Exploring a minibinder one mutant at a time

The target is a maleylacetoacetate isomerase domain-containing protein from Fungi incertae sedis.

Target sequence: MALKLYSYYRSSCSWRVRIALNLKKIEYQIVPVNLLKNEQNSGEYSHINPSHLVPSIELKNESGQTIILGQSVAILEFLEERYNNVPLLPKDLIKRAKVREIVQMIASDIQPIQNLRVLNEVEVEKKNEWGSFWINKGFEAIEQVLTQSSGLYCVGDDITMADVLLVPQVYNAERFSVDMNKFPKIKSINERLCRIDAFSIAHPKNQPDCPIEIK

Starting binder sequence: MKIKITEKGAKIELEKNGKKFYAKMIKFSDTNFFVQFSDGKGKIYVQWVDAKDFSDAFKKFLEIIEKQVEND

Backbone model:
Amino acid sequence: MALKLYSYYRSSCSWRVRIALNLKKIEYQIVPVNLLKNEQNSGEYSHINPSHLVPSIELKNESGQTIILGQSVAILEFLEERYNNVPLLPKDLIKRAKVREIVQMIASDIQPIQNLRVLNEVEVEKKNEWGSFWINKGFEAIEQVLTQSSGLYCVGDDITMADVLLVPQVYNAERFSVDMNKFPKIKSINERLCRIDAFSIAHPKNQPDCPIEIK
Amino acid sequence: MKIKITEKGAKIELEKNGKKFYAKMIKFSDTNFFVQFSDGKGKIYVQWVDAKDFSDAFKKFLEIIEKQVEND
């Protein structure tokens, strides 16, 4: 039975999981959750994810039991352990830790503070400045880390979980008017990743729940 | 049934019992193809197909569409 991904096309966290599923060629069903219609707060979805967030995955284990997982990074770690093809974490201890460091700089320090539910507490006319400020701060640190870690991608020459999180975060940065010319390594890596089919088909504009007028 | 062949694959639109369905196939490699099927109502199925060539992939693509439409 195919894994279900509860996803909103424009959610950066949902996008992370779409990229990973595509890279690993895992069969999946997308179940849209429309955040603009507040479907994440519905009784139906609340039983799936009590944090009222996307993404969530749903699958059956070997015993036929339904397993539901939220939190995109936890989902990515689960996929990495459950499926052994196309590893997104290197085996080398230090490189593996460096991948996770970059992952957490995005997942813990940048994305949550510019997430919709935080932005709803910011004055409307200040939302762009708020997102831009915190993304710039995070990207300054990531750009410095990349001077030591990067090759073709965030950590060396193989695609890792850091790259999976980077691409959706650059999209958010652009939506908040961040000048990506300030971050040449991030910009170059992102441009290279976006040419890879697994990344490009996961882009919000290519999702079936993306409104036709935006495509 | 409307079929459009693209540079890297194919797109199909069809209608059955008043429901519209959308599917696309994209070449990932000479022997591996991405397949996406949508019932137009918000459920989307994604899978990868191994095939000998484009013609073999397209035949399998049509079989996937037929099965999904029958299950719907």

All the structures and binding changes described here come from computer predictions, not laboratory experiments.

1. The starting design is the current lead. Its Q36 rests on target P208, its Q47 lies against target E27, and its loop residue G42 grazes target I30 and P32. What happens when Q36M, G42D and Q47L are made together? Prediction: Binding is weaker. The mutant cannot be placed reliably on the target, so its contacts are unknown. Two polar side chains become hydrophobic and a flexible glycine becomes charged, and any of these changes could be responsible.

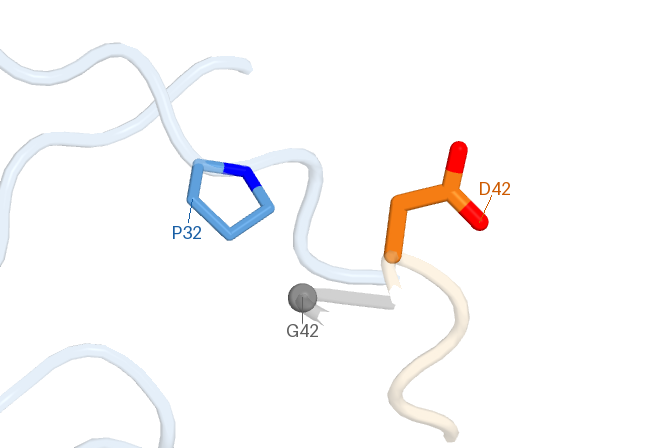
G42D beside target P32, with the old side chain in gray, the new one in orange and the target in blue. Only one of the repeated predictions is pictured each time, with dashes for its possible hydrogen bonds; the discussion ignores those that don't recur across predictions.

2. Binder K27, on the third strand, only brushes target D197, while binder N32, on the fourth, leans on target K25 and hydrogen-bonds to it. How does a mutant with K27R, N32G and G42F fare? Prediction: It binds worse, and its position on the target is uncertain. Glycine cannot supply the asparagine's side-chain hydrogen bond, and phenylalanine adds bulk to the loop, but the effects cannot be separated.

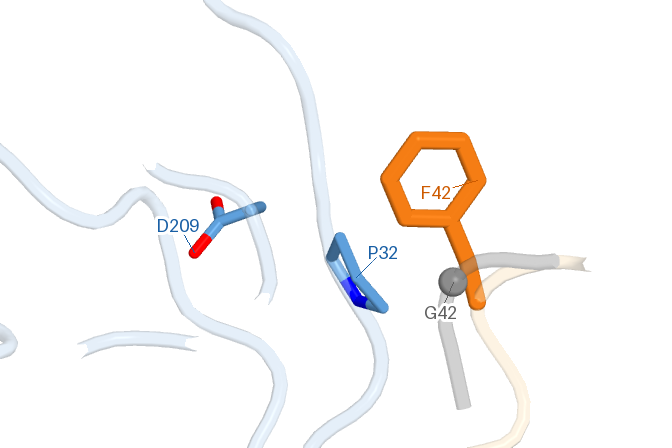
G42F with target P32 and D209.

3. Binder F28 sits on the third strand against target D197, A198 and I201, all helical residues. Binder Y22, on the same strand, makes no lasting contact with the target. What do Y22K, F28P and Q47K do together? Prediction: They weaken binding, leaving no dependable model of the complex. F28P is a plausible suspect, since proline removes the aromatic ring and lacks the backbone NH that strands use for pairing, though it is not tested alone.

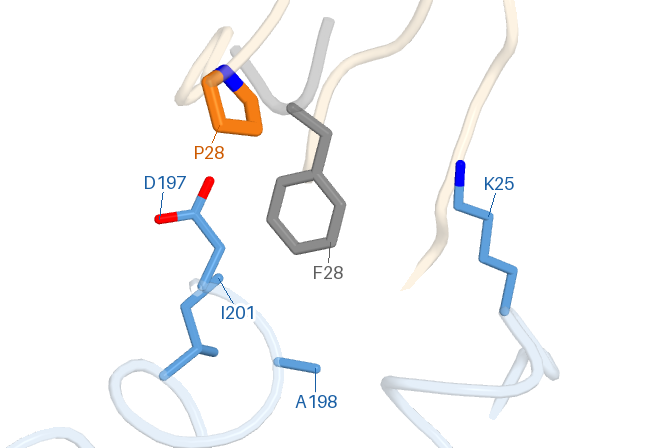
F28P with target K25, D197, A198 and I201.

4. Binder G42 has no side chain and lies at the fringe of target I30 and P32. What is the effect of G42Y by itself? Prediction: Binding is much weaker, with no clear placement of the binder. Every mutant that replaces this glycine has lost ground, which suggests that the loop needs its small size or its access to unusual backbone angles.

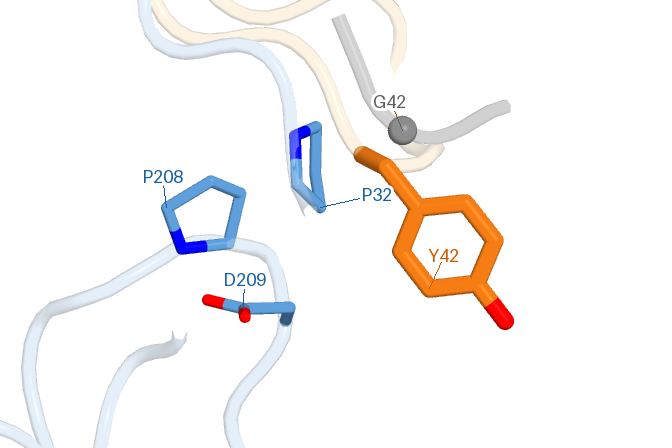
G42Y with target P32, P208 and D209.

5. Binder Y22 has no persistent partner on the target. What does Y22K do alone? Prediction: This mutant binds better and becomes the current lead, so Y22K is carried forward. The lysine makes no lasting contact either, and the interface therefore offers no explanation. An indirect effect through the binder's own fold or charge is possible.

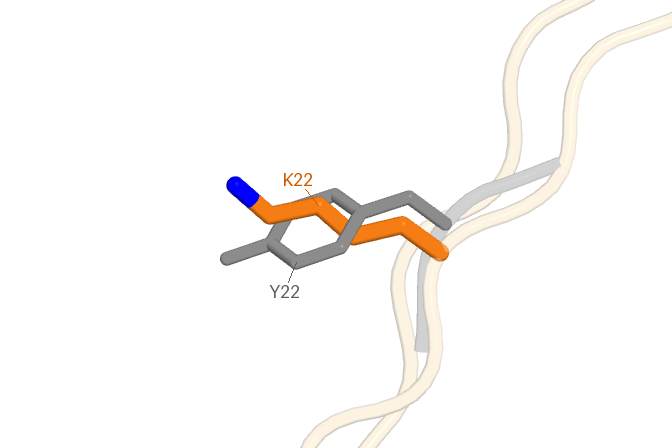
Y22K, with no target residue near enough to be drawn.

6. Binder Y45, on the fifth strand, lies against target Q29. Y45F keeps the ring and removes its hydroxyl. How does the current lead respond? Prediction: It binds far worse, and the model no longer settles on a binding arrangement. The tyrosine showed no hydrogen bond to the target, so its contacts do not account for so large a drop.

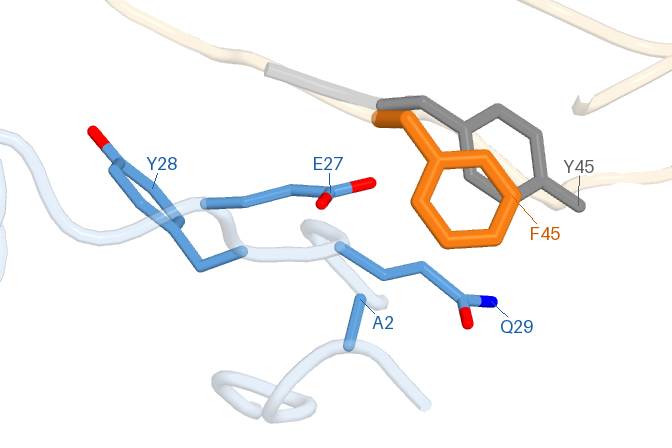
Y45F with target A2, E27, Y28 and Q29.

7. In the current lead, binder F28 presses against target D197 and I201. What follows from adding a hydroxyl to its ring with F28Y? Prediction: Binding weakens sharply. No trustworthy structure of the complex emerges, so there is no way to see where the hydroxyl goes or why this particular binder tolerates it poorly.

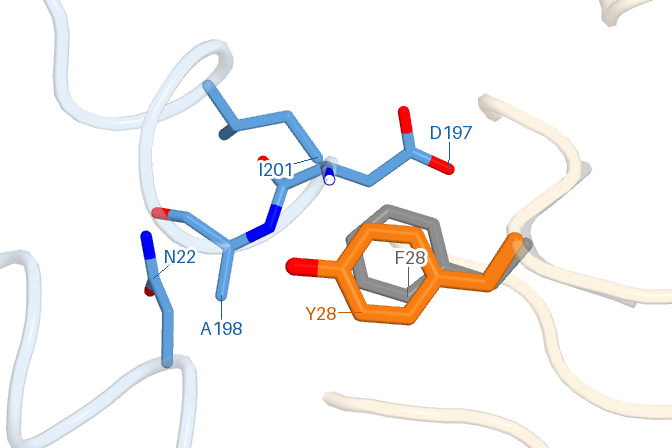
F28Y with target N22, D197, A198 and I201.

8. Binder Q47, on the fifth strand, is a neutral side chain lying against target E27. What does Q47K bring on its own? Prediction: Binding is much stronger, and this mutant, carrying Y22K and Q47K, is now the current lead. The lysine still rests on E27, while binder V46 gains contact with target I30 and binder W48 with target I26. A positive charge beside the acidic glutamate probably helps seat the whole strand, although no salt bridge appears in this model.

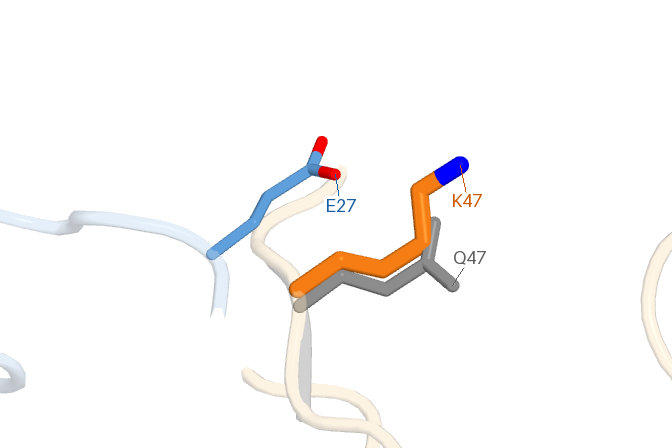
Q47K with target E27.

9. With K47 in place, binder F28 covers target D197, A198 and I201. What does F28Y do in this setting? Prediction: Binding is essentially unchanged, and the current lead stays. The tyrosine keeps those contacts, reaches target K25 and hydrogen-bonds to the backbone of target N22. Binder Q36 also settles on target P208, and binder K43 on target Q29. Extra contacts evidently need not add up to a gain. The contrast with mutant 7 suggests that K47 makes the interface more tolerant of this mutation.

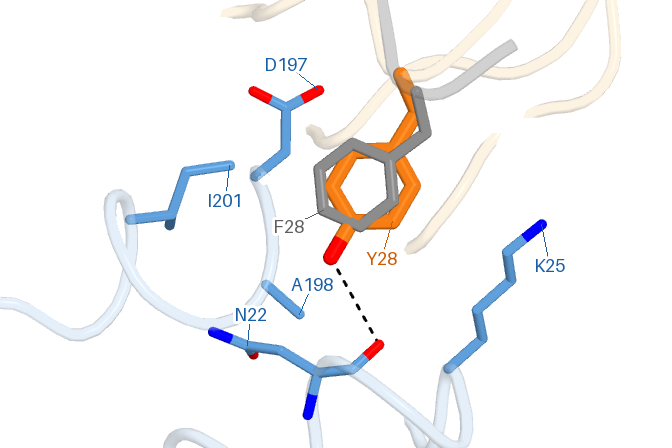
F28Y with target N22, K25, D197, A198 and I201.

10. The patch under binder F28 combines acidic target D197 with hydrophobic A198 and I201. How does F28R suit it? Prediction: The mutant binds much worse and has no well-defined position on the target. Arginine could in principle pair with the aspartate, but a flexible, charged side chain is probably a poor substitute for a ring over the hydrophobic residues.

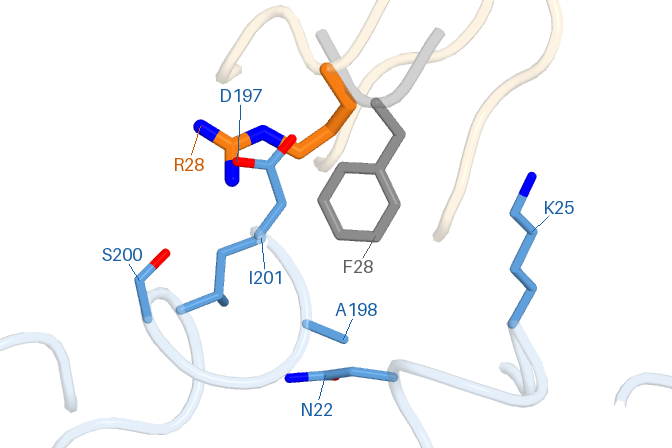
F28R with target N22, K25, D197, A198, S200 and I201.

11. Binder Y45 still lies on target Q29. What happens when Y45M exchanges its ring for a flexible, sulfur-containing chain? Prediction: The mutation greatly weakens binding. Methionine maintains the contact with Q29, but neighboring binder V46 loses its hold on target I30. A flat ring may be better at keeping this strand in place.

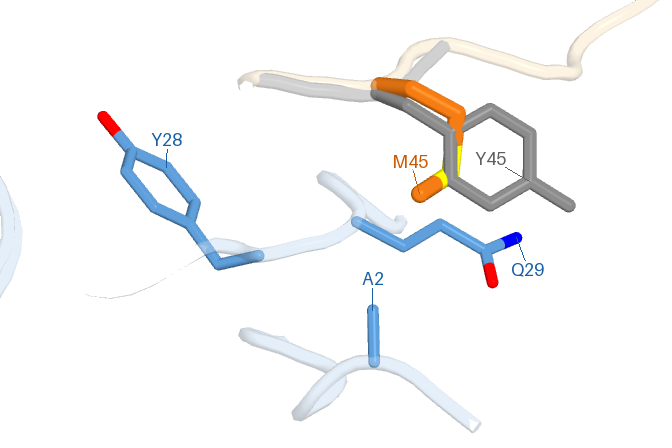
Y45M with target A2, Y28 and Q29.

12. In the current lead, binder Q36, on the fourth strand, only skims target I30 and P208. What comes of making it acidic with Q36E? Prediction: Binding stays about the same, and the mutation is not kept. The glutamate rests on P208. Its shape is close to that of glutamine, and proline has no charge to attract or repel it, which may explain the indifference.

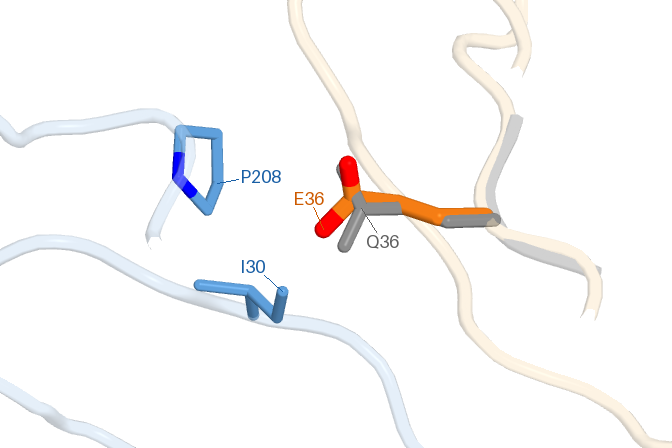
Q36E with target I30 and P208.

13. Binder K16, on the second strand, has no regular contact with the target, whereas F28 covers the helical patch and Y45 meets target Q29. How do K16I, F28Y and Y45F work together? Prediction: Binding is far weaker. Binder Y28 again hydrogen-bonds to the backbone of target N22, and binder Q36 and I44 gain contact with target P208 and P32, respectively. However, F45 only grazes target Y28 and Q29, and binder V46 slips off target I30. The fifth strand may be seated less well, but the cause cannot be pinned on one mutation, even though I16 makes no lasting contact.

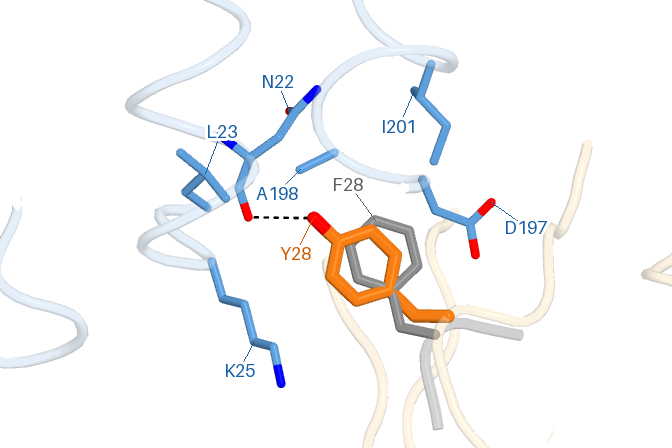
F28Y with target N22, L23, K25, D197, A198 and I201.

14. Binder K24 hydrogen-bonds to the backbone of target N206, binder F34 leans on target I201, and binder Y45 rests on target Q29. What is the result of K24R, F34L and Y45I? Prediction: This mutant binds much worse, and its docking is unresolved. Two aromatic rings give way to smaller aliphatic groups, which could loosen the packing, although the arginine may also contribute.

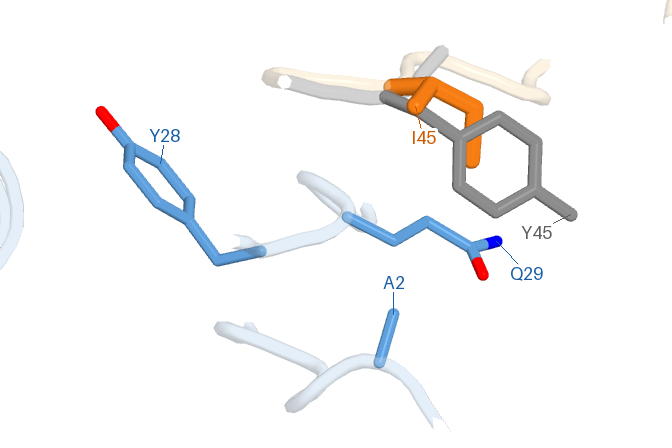
Y45I with target A2, Y28 and Q29.

15. Binder K27 makes only glancing contact with target D197. Does K27R alone make a difference? Prediction: Binding hardly changes, so the current lead stands. Arginine keeps the positive charge and remains just as marginal to D197, consistent with a position that contributes little to the interface.

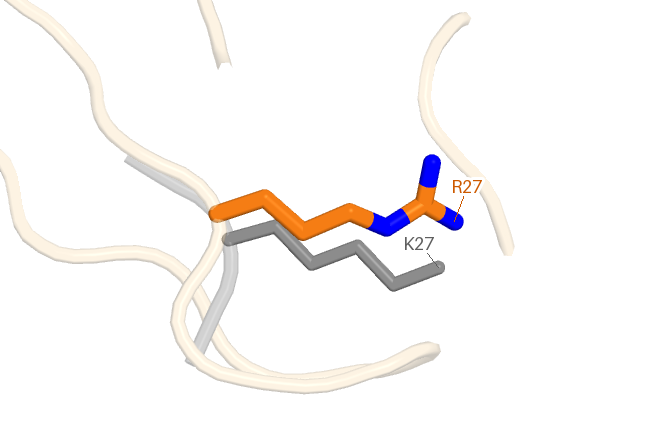
K27R, with no target residue within drawing range.

16. Binder I26 and F28 both lie against target I201, with F28 also covering target D197 and A198, while binder N32 hydrogen-bonds to target K25. What do I26V, F28A and N32F do? Prediction: They weaken binding greatly, and the binder's placement becomes unreliable. Shrinking both hydrophobic side chains probably leaves I201 poorly covered, and phenylalanine cannot reproduce the asparagine's hydrogen bond. Their individual shares are unknown.

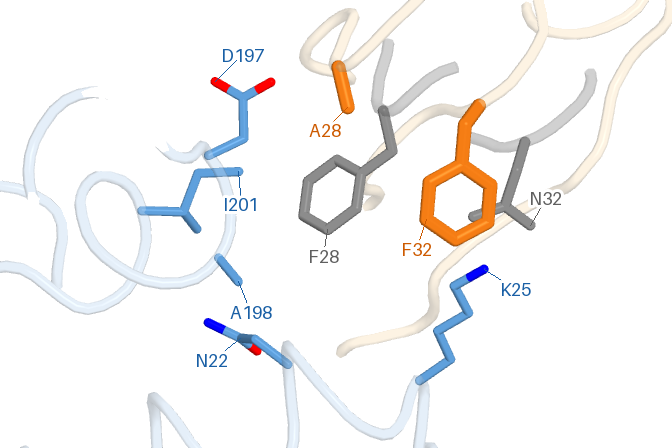
F28A and N32F with target N22, K25, D197, A198 and I201.

17. Binder F37, on the fourth strand, has no sustained contact with the target. What happens when F37Y joins F28Y, at the helical patch, and Y45F, beside target Q29? Prediction: Binding is stronger, and all three mutations pass into the current lead. Binder Y28 hydrogen-bonds to the backbone of target N22 and adds contact with target K25, F45 stays on Q29, and Y37 finds no lasting partner. Binder K47 now forms a salt bridge with target E27, W48 hydrogen-bonds to the backbone of target I26, and Q36 rests on target P208. In exchange, binder N32 loses its hydrogen bond to K25, and W48 leaves target Y28. This mutant differs from mutant 13 only at positions 16 and 37, so keeping K16, adding Y37, or both may matter indirectly.

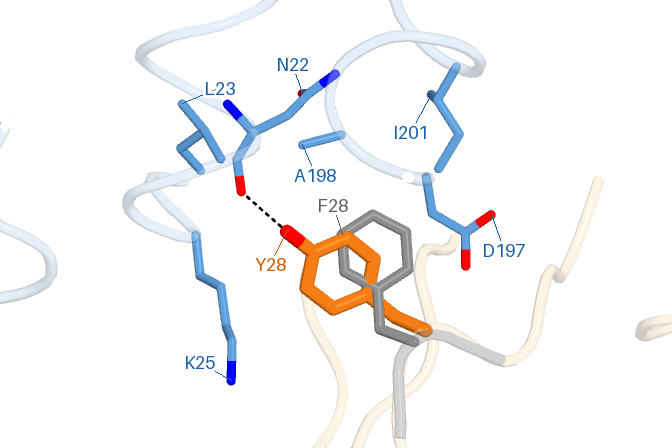
F28Y with target N22, L23, K25, D197, A198 and I201.

18. Binder K8 forms a salt bridge from its loop to target D197, and binder N32 now just brushes target K25. Binder W48 spreads over target N22, K25, I26 and E27, hydrogen-bonding to the backbone of I26. How does a mutant with K8V, N32F and W48F compare? Prediction: It binds far worse and is not kept. V8 loses touch with the target, and F48 gives up both the hydrogen bond and the contact with E27. F32 does rest on K25, but binder Q36 comes off target P208. The lost polar interactions are a likely cause, though no mutation is isolated.

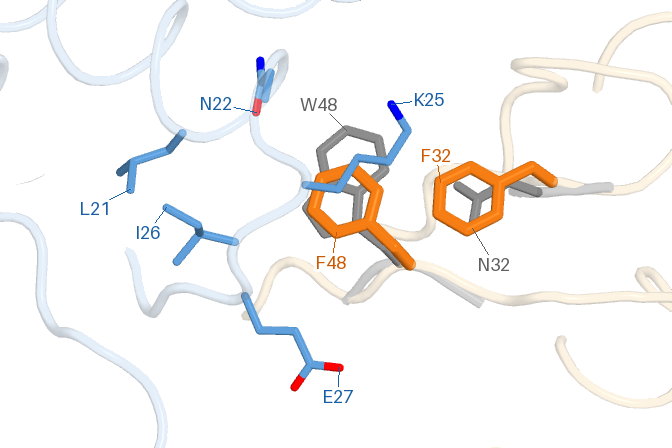
W48F and N32F with target L21, N22, K25, I26 and E27.

The best design overall is mutant 17, which carries Y22K, F28Y, F37Y, Y45F and Q47K. It is predicted to bind far better than the starting design, and its interface is modelled with confidence.

Final binder sequence: MKIKITEKGAKIELEKNGKKFKAKMIKYSDTNFFVQYSDGKGKIFVKWVDAKDFSDAFKKFLEIIEKQVEND

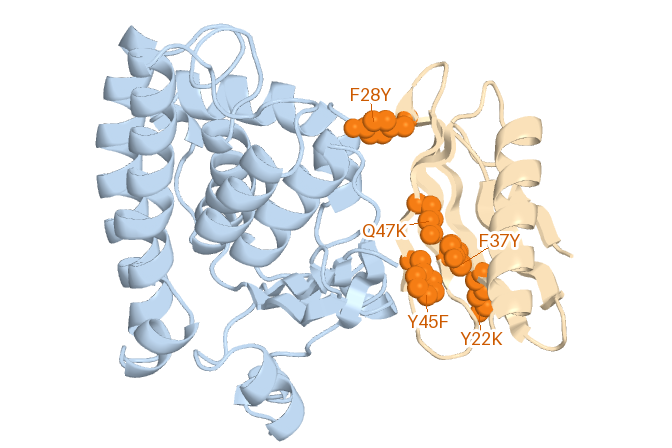
The final complex, with the target in pale blue, the binder in pale orange and the side chains that differ from the start as orange spheres.

The predictions favor a binder that lays a strand alongside target Y28 to I30, with binder I44 and V46 making backbone hydrogen bonds to target I30 and Y28, respectively. Along that strand, they favor lysine at position 47 facing target E27 and an aromatic ring at 45 over target Q29, with phenylalanine acceptable only in some settings. The best design also keeps W48 over target N22 and K25 to E27.

On the target's helical patch of D197, A198 and I201, the models prefer an aromatic residue at binder position 28, with tyrosine depending on its companion mutations. Binder F34 on target I201, K8 paired with target D197 and K24 bonded to target N206 complete the favored arrangement, though none was mutated alone. Lysine is preferred to tyrosine at binder position 22 despite making no lasting contact, while positions 27 and 36 tolerate similar side chains. The predictions argue against replacing binder G42, removing the rings at 28 or 45, or assuming that a mutation behaves the same way in every binder.